# Recognition of a Christiangramia STAS/SEC14 protein by a minibinder

The target was a STAS/SEC14 domain-containing protein from Christiangramia, or possibly one domain of it.

Target sequence: MSASQKQVELGFVNLSFYKDHVISSIKEGSVIELEEINALLNECKKFFGDKPHIYISIRKNNYNVNPLMYSLLNDYKALKGIAIVTGKPQTLSTAIFESKFAHLPFKVFVNLEEAKLWVKNAI

Starting binder sequence: SEEEKERVRRYAGYLFAQLFEELRRIEEDPGLSEEEERRRLRRVIEKYNEIHDRFYEEMKALQ

The predicted pose of the binder on its target:
Amino acid sequence: MSASQKQVELGFVNLSFYKDHVISSIKEGSVIELEEINALLNECKKFFGDKPHIYISIRKNNYNVNPLMYSLLNDYKALKGIAIVTGKPQTLSTAIFESKFAHLPFKVFVNLEEAKLWVKNAI
Amino acid sequence: SEEEKERVRRYAGYLFAQLFEELRRIEEDPGLSEEEERRRLRRVIEKYNEIHDRFYEEMKALQ
């Protein structure tokens, strides 16, 4: 069992960093806009630098992402994909909608274990 | 070409619309056990991942 190498709390989100991925848990009711996306990008770039990694989003809570914010990822080469972990129809529906605005691998899984297996094959 | 990219996006959108309809039926069915709901969600997830992988590869090939 490996523990995270670093944990960061930004008020709206908890981030747990590992060698090749970050696990994100956004708080209930959050709205993710430019300020929030920039904070997430800054923390990921500080930890990973140029190292390939996957962003894993645990979607247990209801929150909204402005889908236009996905365009900010176009120049973020170190990010190799996004994995969404969800077990609810509503959050799956939202994730599918958001995927239309993302220009990188955007996968969905029912649990964290399956998402971590994908990380090993994607990087 | 931009016309080819748009056709790929529209087809993916058509397929996603079918998934949205399937998810709506899961949400609206009060008789589903938790086990059956989870099984149906897993099937939708598998379809989504297949559609997305194809869409991503097709868009990448058109760059």

All structures and binding effects here were computed, and would need experiments to confirm them.

## The helical face and the neighboring strand

The mutant with D to P at position 53 was predicted to bind far less tightly than the incumbent (the best design so far, here the starting binder). Proline removed a salt bridge from the binder's second helix to target K107, and binder H52 lost its hydrogen bond to the backbone of target F106. Lacking an amide hydrogen, proline may also have disturbed the helix.

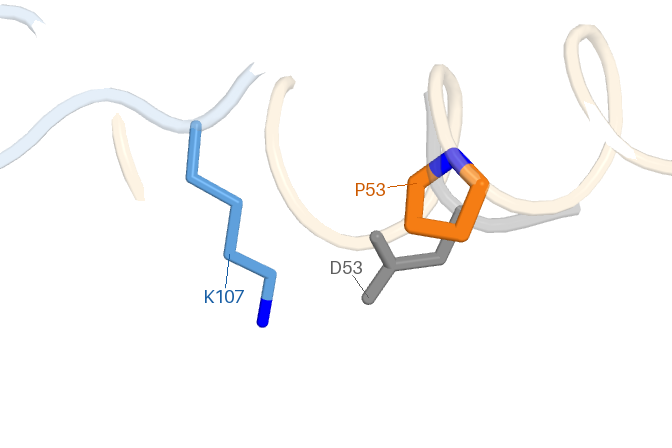
D to P at position 53 beside target K107, with the old side chain gray, the new one orange and the target blue. Here and below, any dashes link polar atoms that lie close in one sampled model; a bond that most other predictions lack is treated as absent in the text.

Following H to F at position 52, predicted binding was essentially unaltered. Phenylalanine gave up the hydrogen bond to target F106 but still lay against P105 and F106, and also reached S99. Packing by the ring may have offset the lost bond.

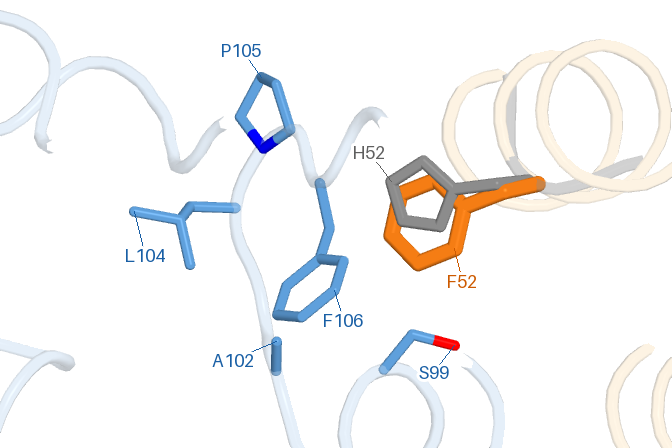
H to F at position 52, with target S99, P105 and F106.

With P in place of F at position 16, the binder fell far short of the incumbent in the predictions. The ring had extended from the first helix to target I96 and K100, whereas proline made no lasting contact. Lost packing and helix distortion were both plausible causes.

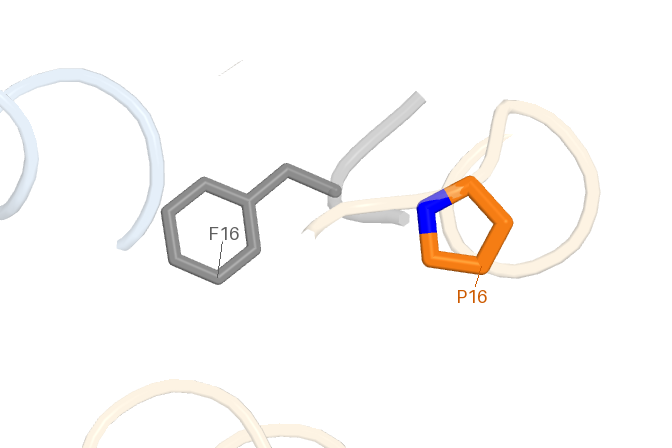
F to P at position 16, with the old binder superimposed on the new pose.

Relative to the incumbent, Y to L at position 48 seemed to leave modelled complex formation unaffected. Tyrosine had spanned target I96, S99 and strand residues 106 to 108, hydrogen bonding to S99 and the F106 backbone. Leucine kept only I96 and V108, while binder H52 gained hydrogen bonds to the target backbone at S99 and A102, perhaps in compensation.

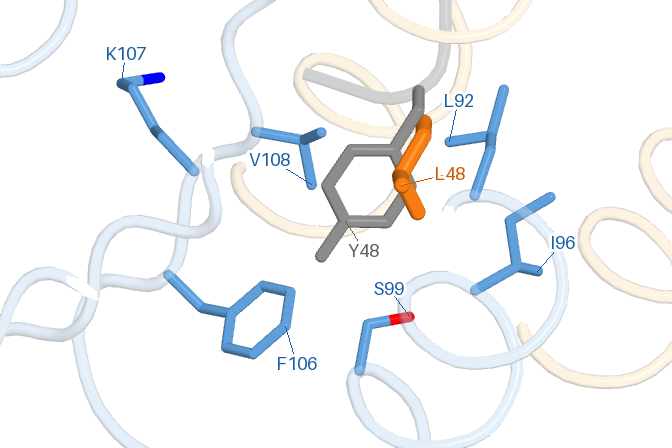
Y to L at position 48 among target I96, S99, F106 and V108.

The mutant with L to S at position 19 was expected to bind far more weakly than the incumbent. Leucine had rested on target I96, which the small, polar serine only grazed. This suggested that nonpolar bulk was needed here, either to cover I96 or to support the binder's own fold.

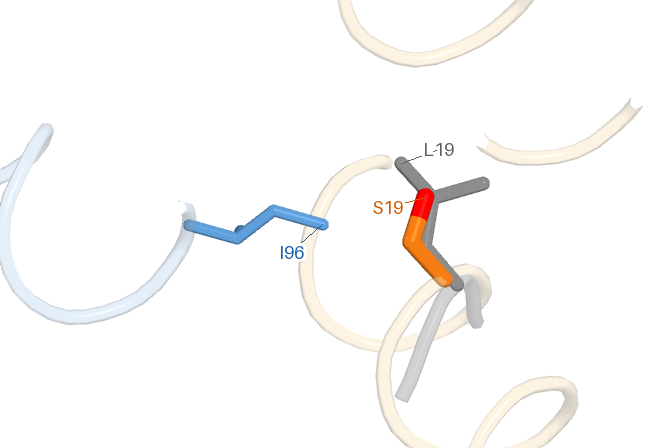
L to S at position 19 beside target I96.

After Y to N at position 48, computed binding was reduced. Asparagine still touched target I96 and hydrogen bonded to S99, but lost the strand, including V108. Since the similarly sized leucine had been tolerated, hydrophobic contact across I96 and V108 appeared to matter more than the bond to S99.

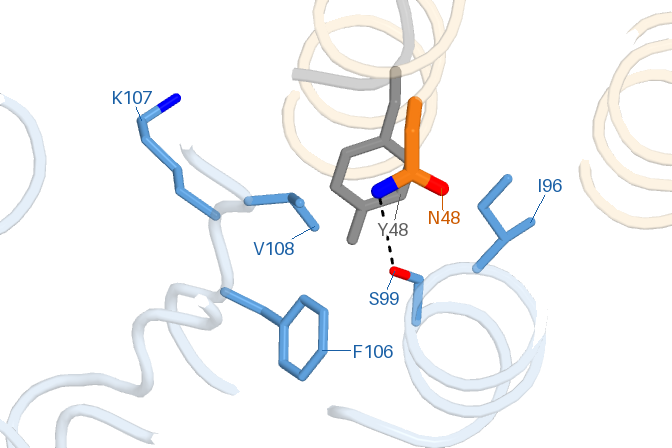
Y to N at position 48, with target I96, S99, F106 and V108.

The mutation H to Q at position 52 left the binder well behind the incumbent in predicted affinity, by a large margin. Glutamine stayed against target F106 but lost both the backbone hydrogen bond and the contact with P105. A flexible amide was apparently a poor substitute for a flat ring.

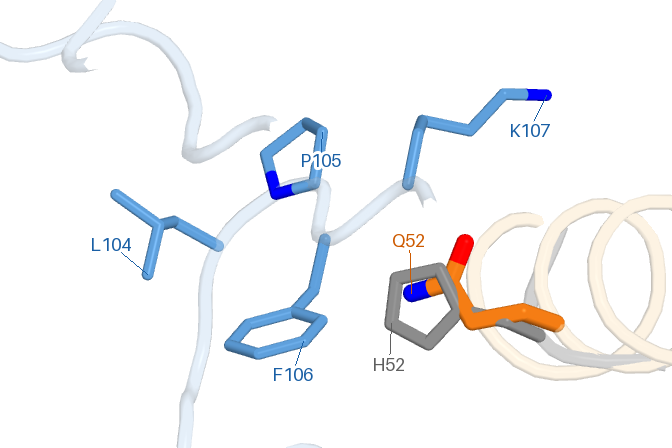
H to Q at position 52 near target P105 and F106.

Compared with the incumbent, H to L at position 52 seemed to strongly disfavor the predicted complex. The mutant could not be placed reliably, so contacts offered no explanation. Of the replacements tried here, only phenylalanine was tolerated, which pointed to aromatic shape over hydrophobicity alone.

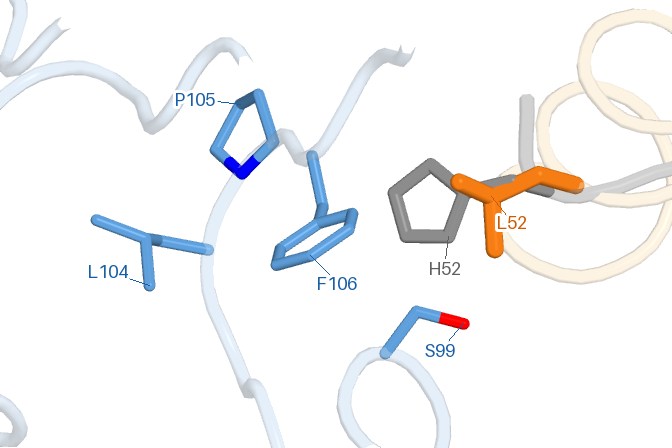
H to L at position 52, with target S99, L104, P105 and F106.

The mutant with Y to F at position 48 was predicted to bind about as tightly as the incumbent. Removing the hydroxyl eliminated its hydrogen bonds, but the ring remained against target I96, S99, F106 and V108. As with leucine, nonpolar packing seemed sufficient, possibly helped by a new bond from binder H52 to the target S99 backbone.

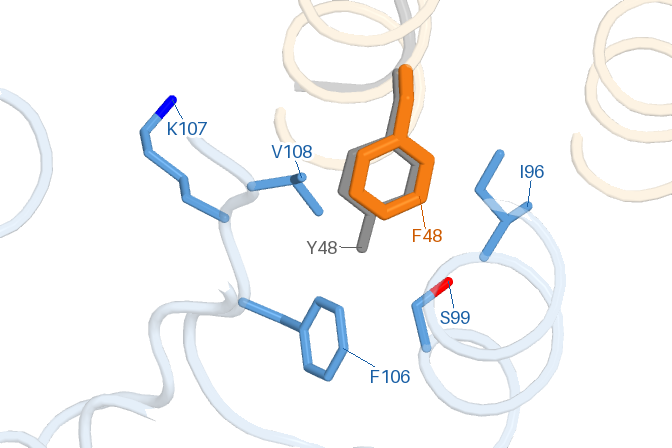
Y to F at position 48 among target I96, S99, F106 and V108.

## The second helix along target P89 and V110

Following E to D at position 37, modelled binding was about the same. Glutamate had touched target P89, and the shorter aspartate made no persistent contact. Binder L41 meanwhile gained contacts with target G87 and L92, which may have made up for any loss.

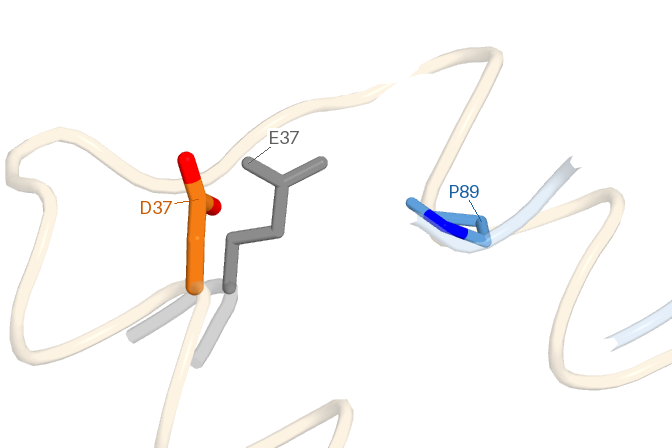
E to D at position 37 near target P89.

With R changed to Q at position 42, the binder underperformed the incumbent in computed affinity. Glutamine preserved the packing against target V110 but, being neutral, could not keep the salt bridge to E114. That charge pair was the likely source of the difference.

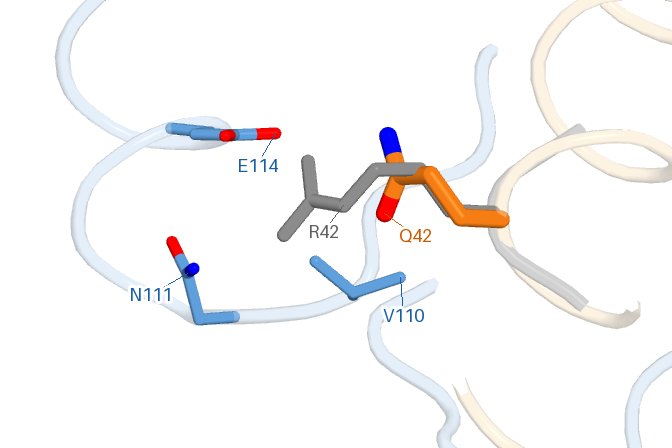
R to Q at position 42, with target V110, N111 and E114.

Relative to the incumbent, I to L at position 45 was predicted to disfavor complex formation greatly. Isoleucine had sat among target L92, V108, F109 and V110, but no trustworthy arrangement emerged for leucine. Because the two are isomers, a need for isoleucine's particular branching was plausible, though contacts could not confirm it.

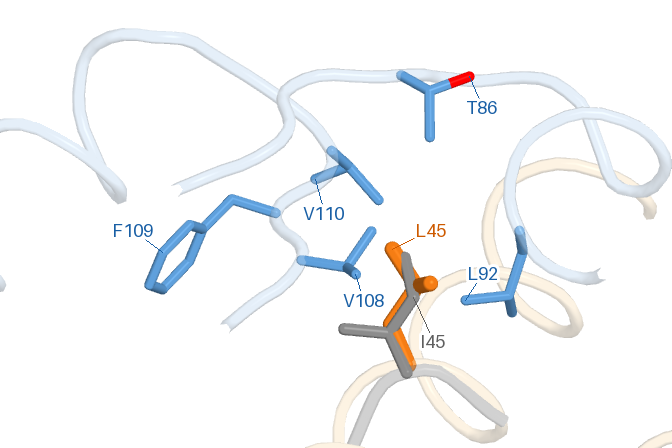
I to L at position 45, with target L92, V108, F109 and V110.

## The first helix across target S93

The mutant with F to I at position 20 was predicted to bind more tightly than the incumbent, and replaced it. Phenylalanine had contacted target S93, I96 and F97, and isoleucine retained the hydrophobic pair, I96 and F97. The smaller side chain may have fitted more comfortably, but no new contact explained the gain.

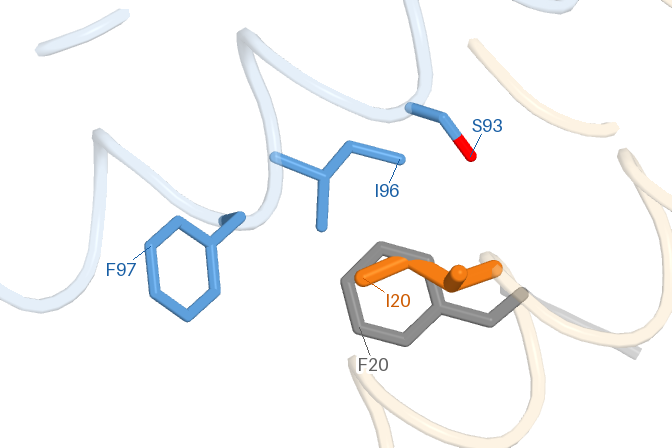
F to I at position 20 opposite target S93, I96 and F97.

Following L to A at position 23, made with I20 in place, expected binding was essentially unchanged. Alanine only brushed target P89, L92 and S93, where leucine had packed, and binder L19 lost contact with target I96. The contacts did not explain why these losses cost so little.

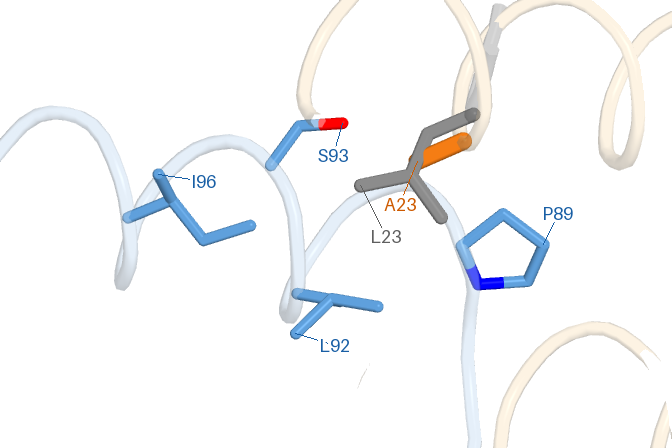
L to A at position 23, with target P89, L92 and S93.

## The rim of the interface

With D changed to N at position 53, predicted affinity fell far below the incumbent's. Asparagine lost the salt bridge and packing with target K107, and binder L19, I45 and Y48 also shed contacts. Since asparagine nearly preserves aspartate's shape, the missing charge was the likely cause, and may have contributed to the earlier proline result too.

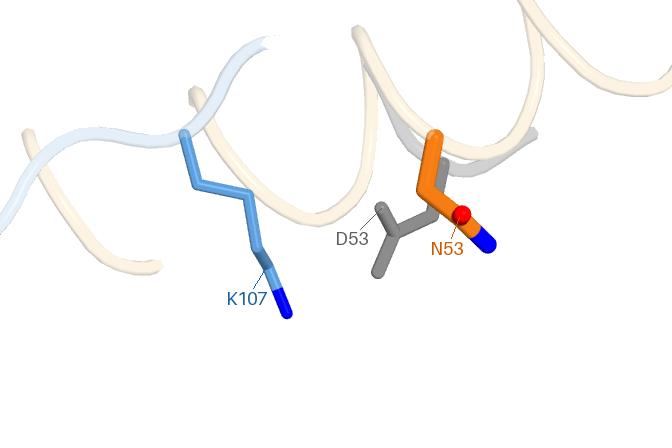
D to N at position 53 beside target K107.

Against the incumbent, E to D at position 27 appeared to make little difference to the modelled association. Glutamate had leaned on target P89 and Q90. Aspartate kept P89 and exchanged the Q90 packing for a hydrogen bond, apparently an even trade, and was not retained.

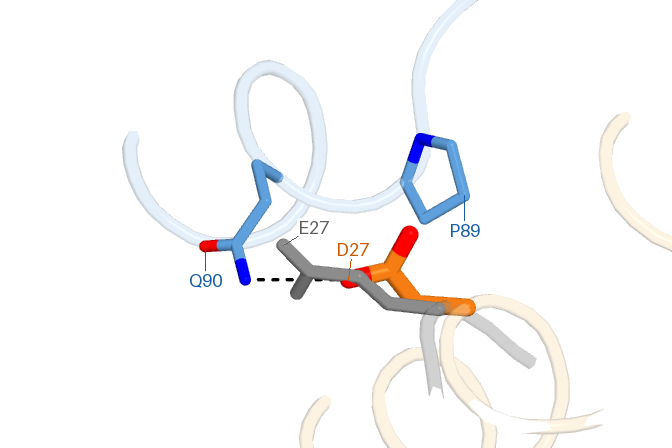
E to D at position 27, with target P89 and Q90.

The mutant with G to F at position 13 was computed to bind more tightly, and became the incumbent, carrying both F13 and I20. Glycine had made no stable contact, whereas the ring lay against target K100. Lysine's long hydrocarbon stem can pack with an aromatic ring, and replacing flexible glycine may also have steadied the first helix.

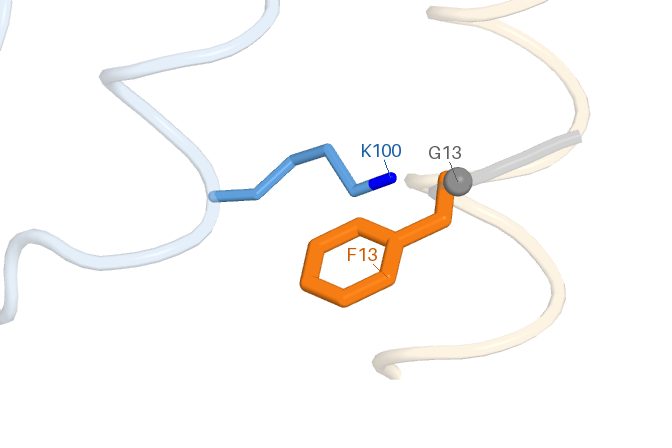
G to F at position 13 beside target K100.

Following E to D at position 27 in this new incumbent, predicted binding was about unaltered. Glutamate had touched only target P89, and aspartate added packing and a hydrogen bond with Q90. Such a bond at the rim probably gained little because water competes for the same groups.

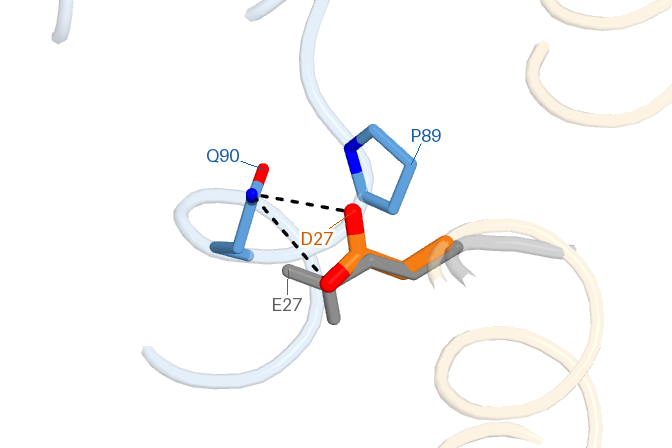
E to D at position 27 in the F13 binder, with target P89 and Q90.

With E changed to R at position 37, the binder roughly matched the incumbent in expected affinity and did not displace it. Arginine lost the contact with target P89 and found no steady partner. Tolerance of both shortening and charge reversal suggested that this position contributed little.

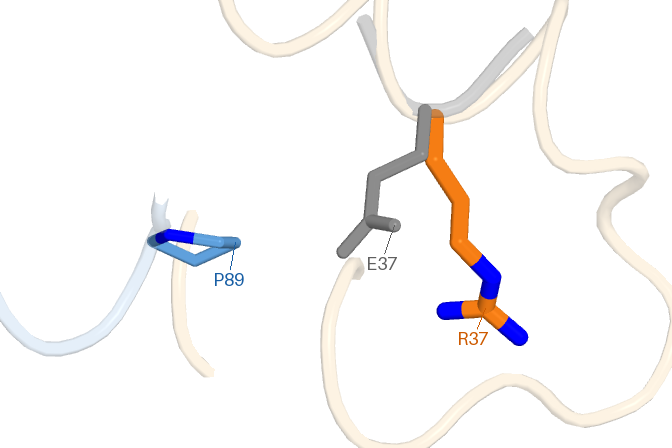
E to R at position 37 near target P89.

## The interface as a whole

The best design combined F to I at position 20 with G to F at position 13. It was predicted to bind far better than the starting binder, through a confidently modelled interface.

Final binder sequence: SEEEKERVRRYAFYLFAQLIEELRRIEEDPGLSEEEERRRLRRVIEKYNEIHDRFYEEMKALQ

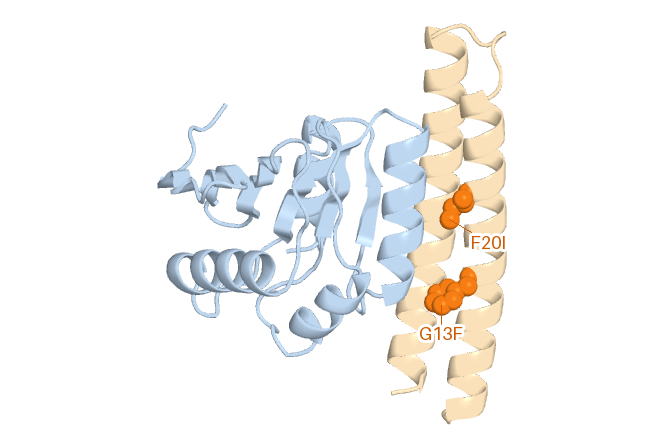
The final complex, with the target pale blue, the binder pale orange and the mutated side chains F13 and I20 as orange spheres.

On the binder's first helix, the predictions favored nonpolar coverage of target I96 and K100, with phenylalanine at positions 13 and 16, leucine at 19 and isoleucine at 20. On the second, they favored isoleucine at 45 against target L92 and V108 to V110, a sizeable hydrophobic side chain at 48 bridging target I96 and V108, and an aromatic ring at 52 against target P105 and F106. Two charge pairs flanked this core, binder R42 with target E114 and binder D53 with target K107.

Binder positions 23, 27 and 37 tolerated the mutations tried, without clear benefit. The predictions argued against neutralizing either charge pair, placing proline within the helices, putting small polar residues at 19 or 48, removing the ring at 52, and treating leucine as interchangeable with isoleucine at 45.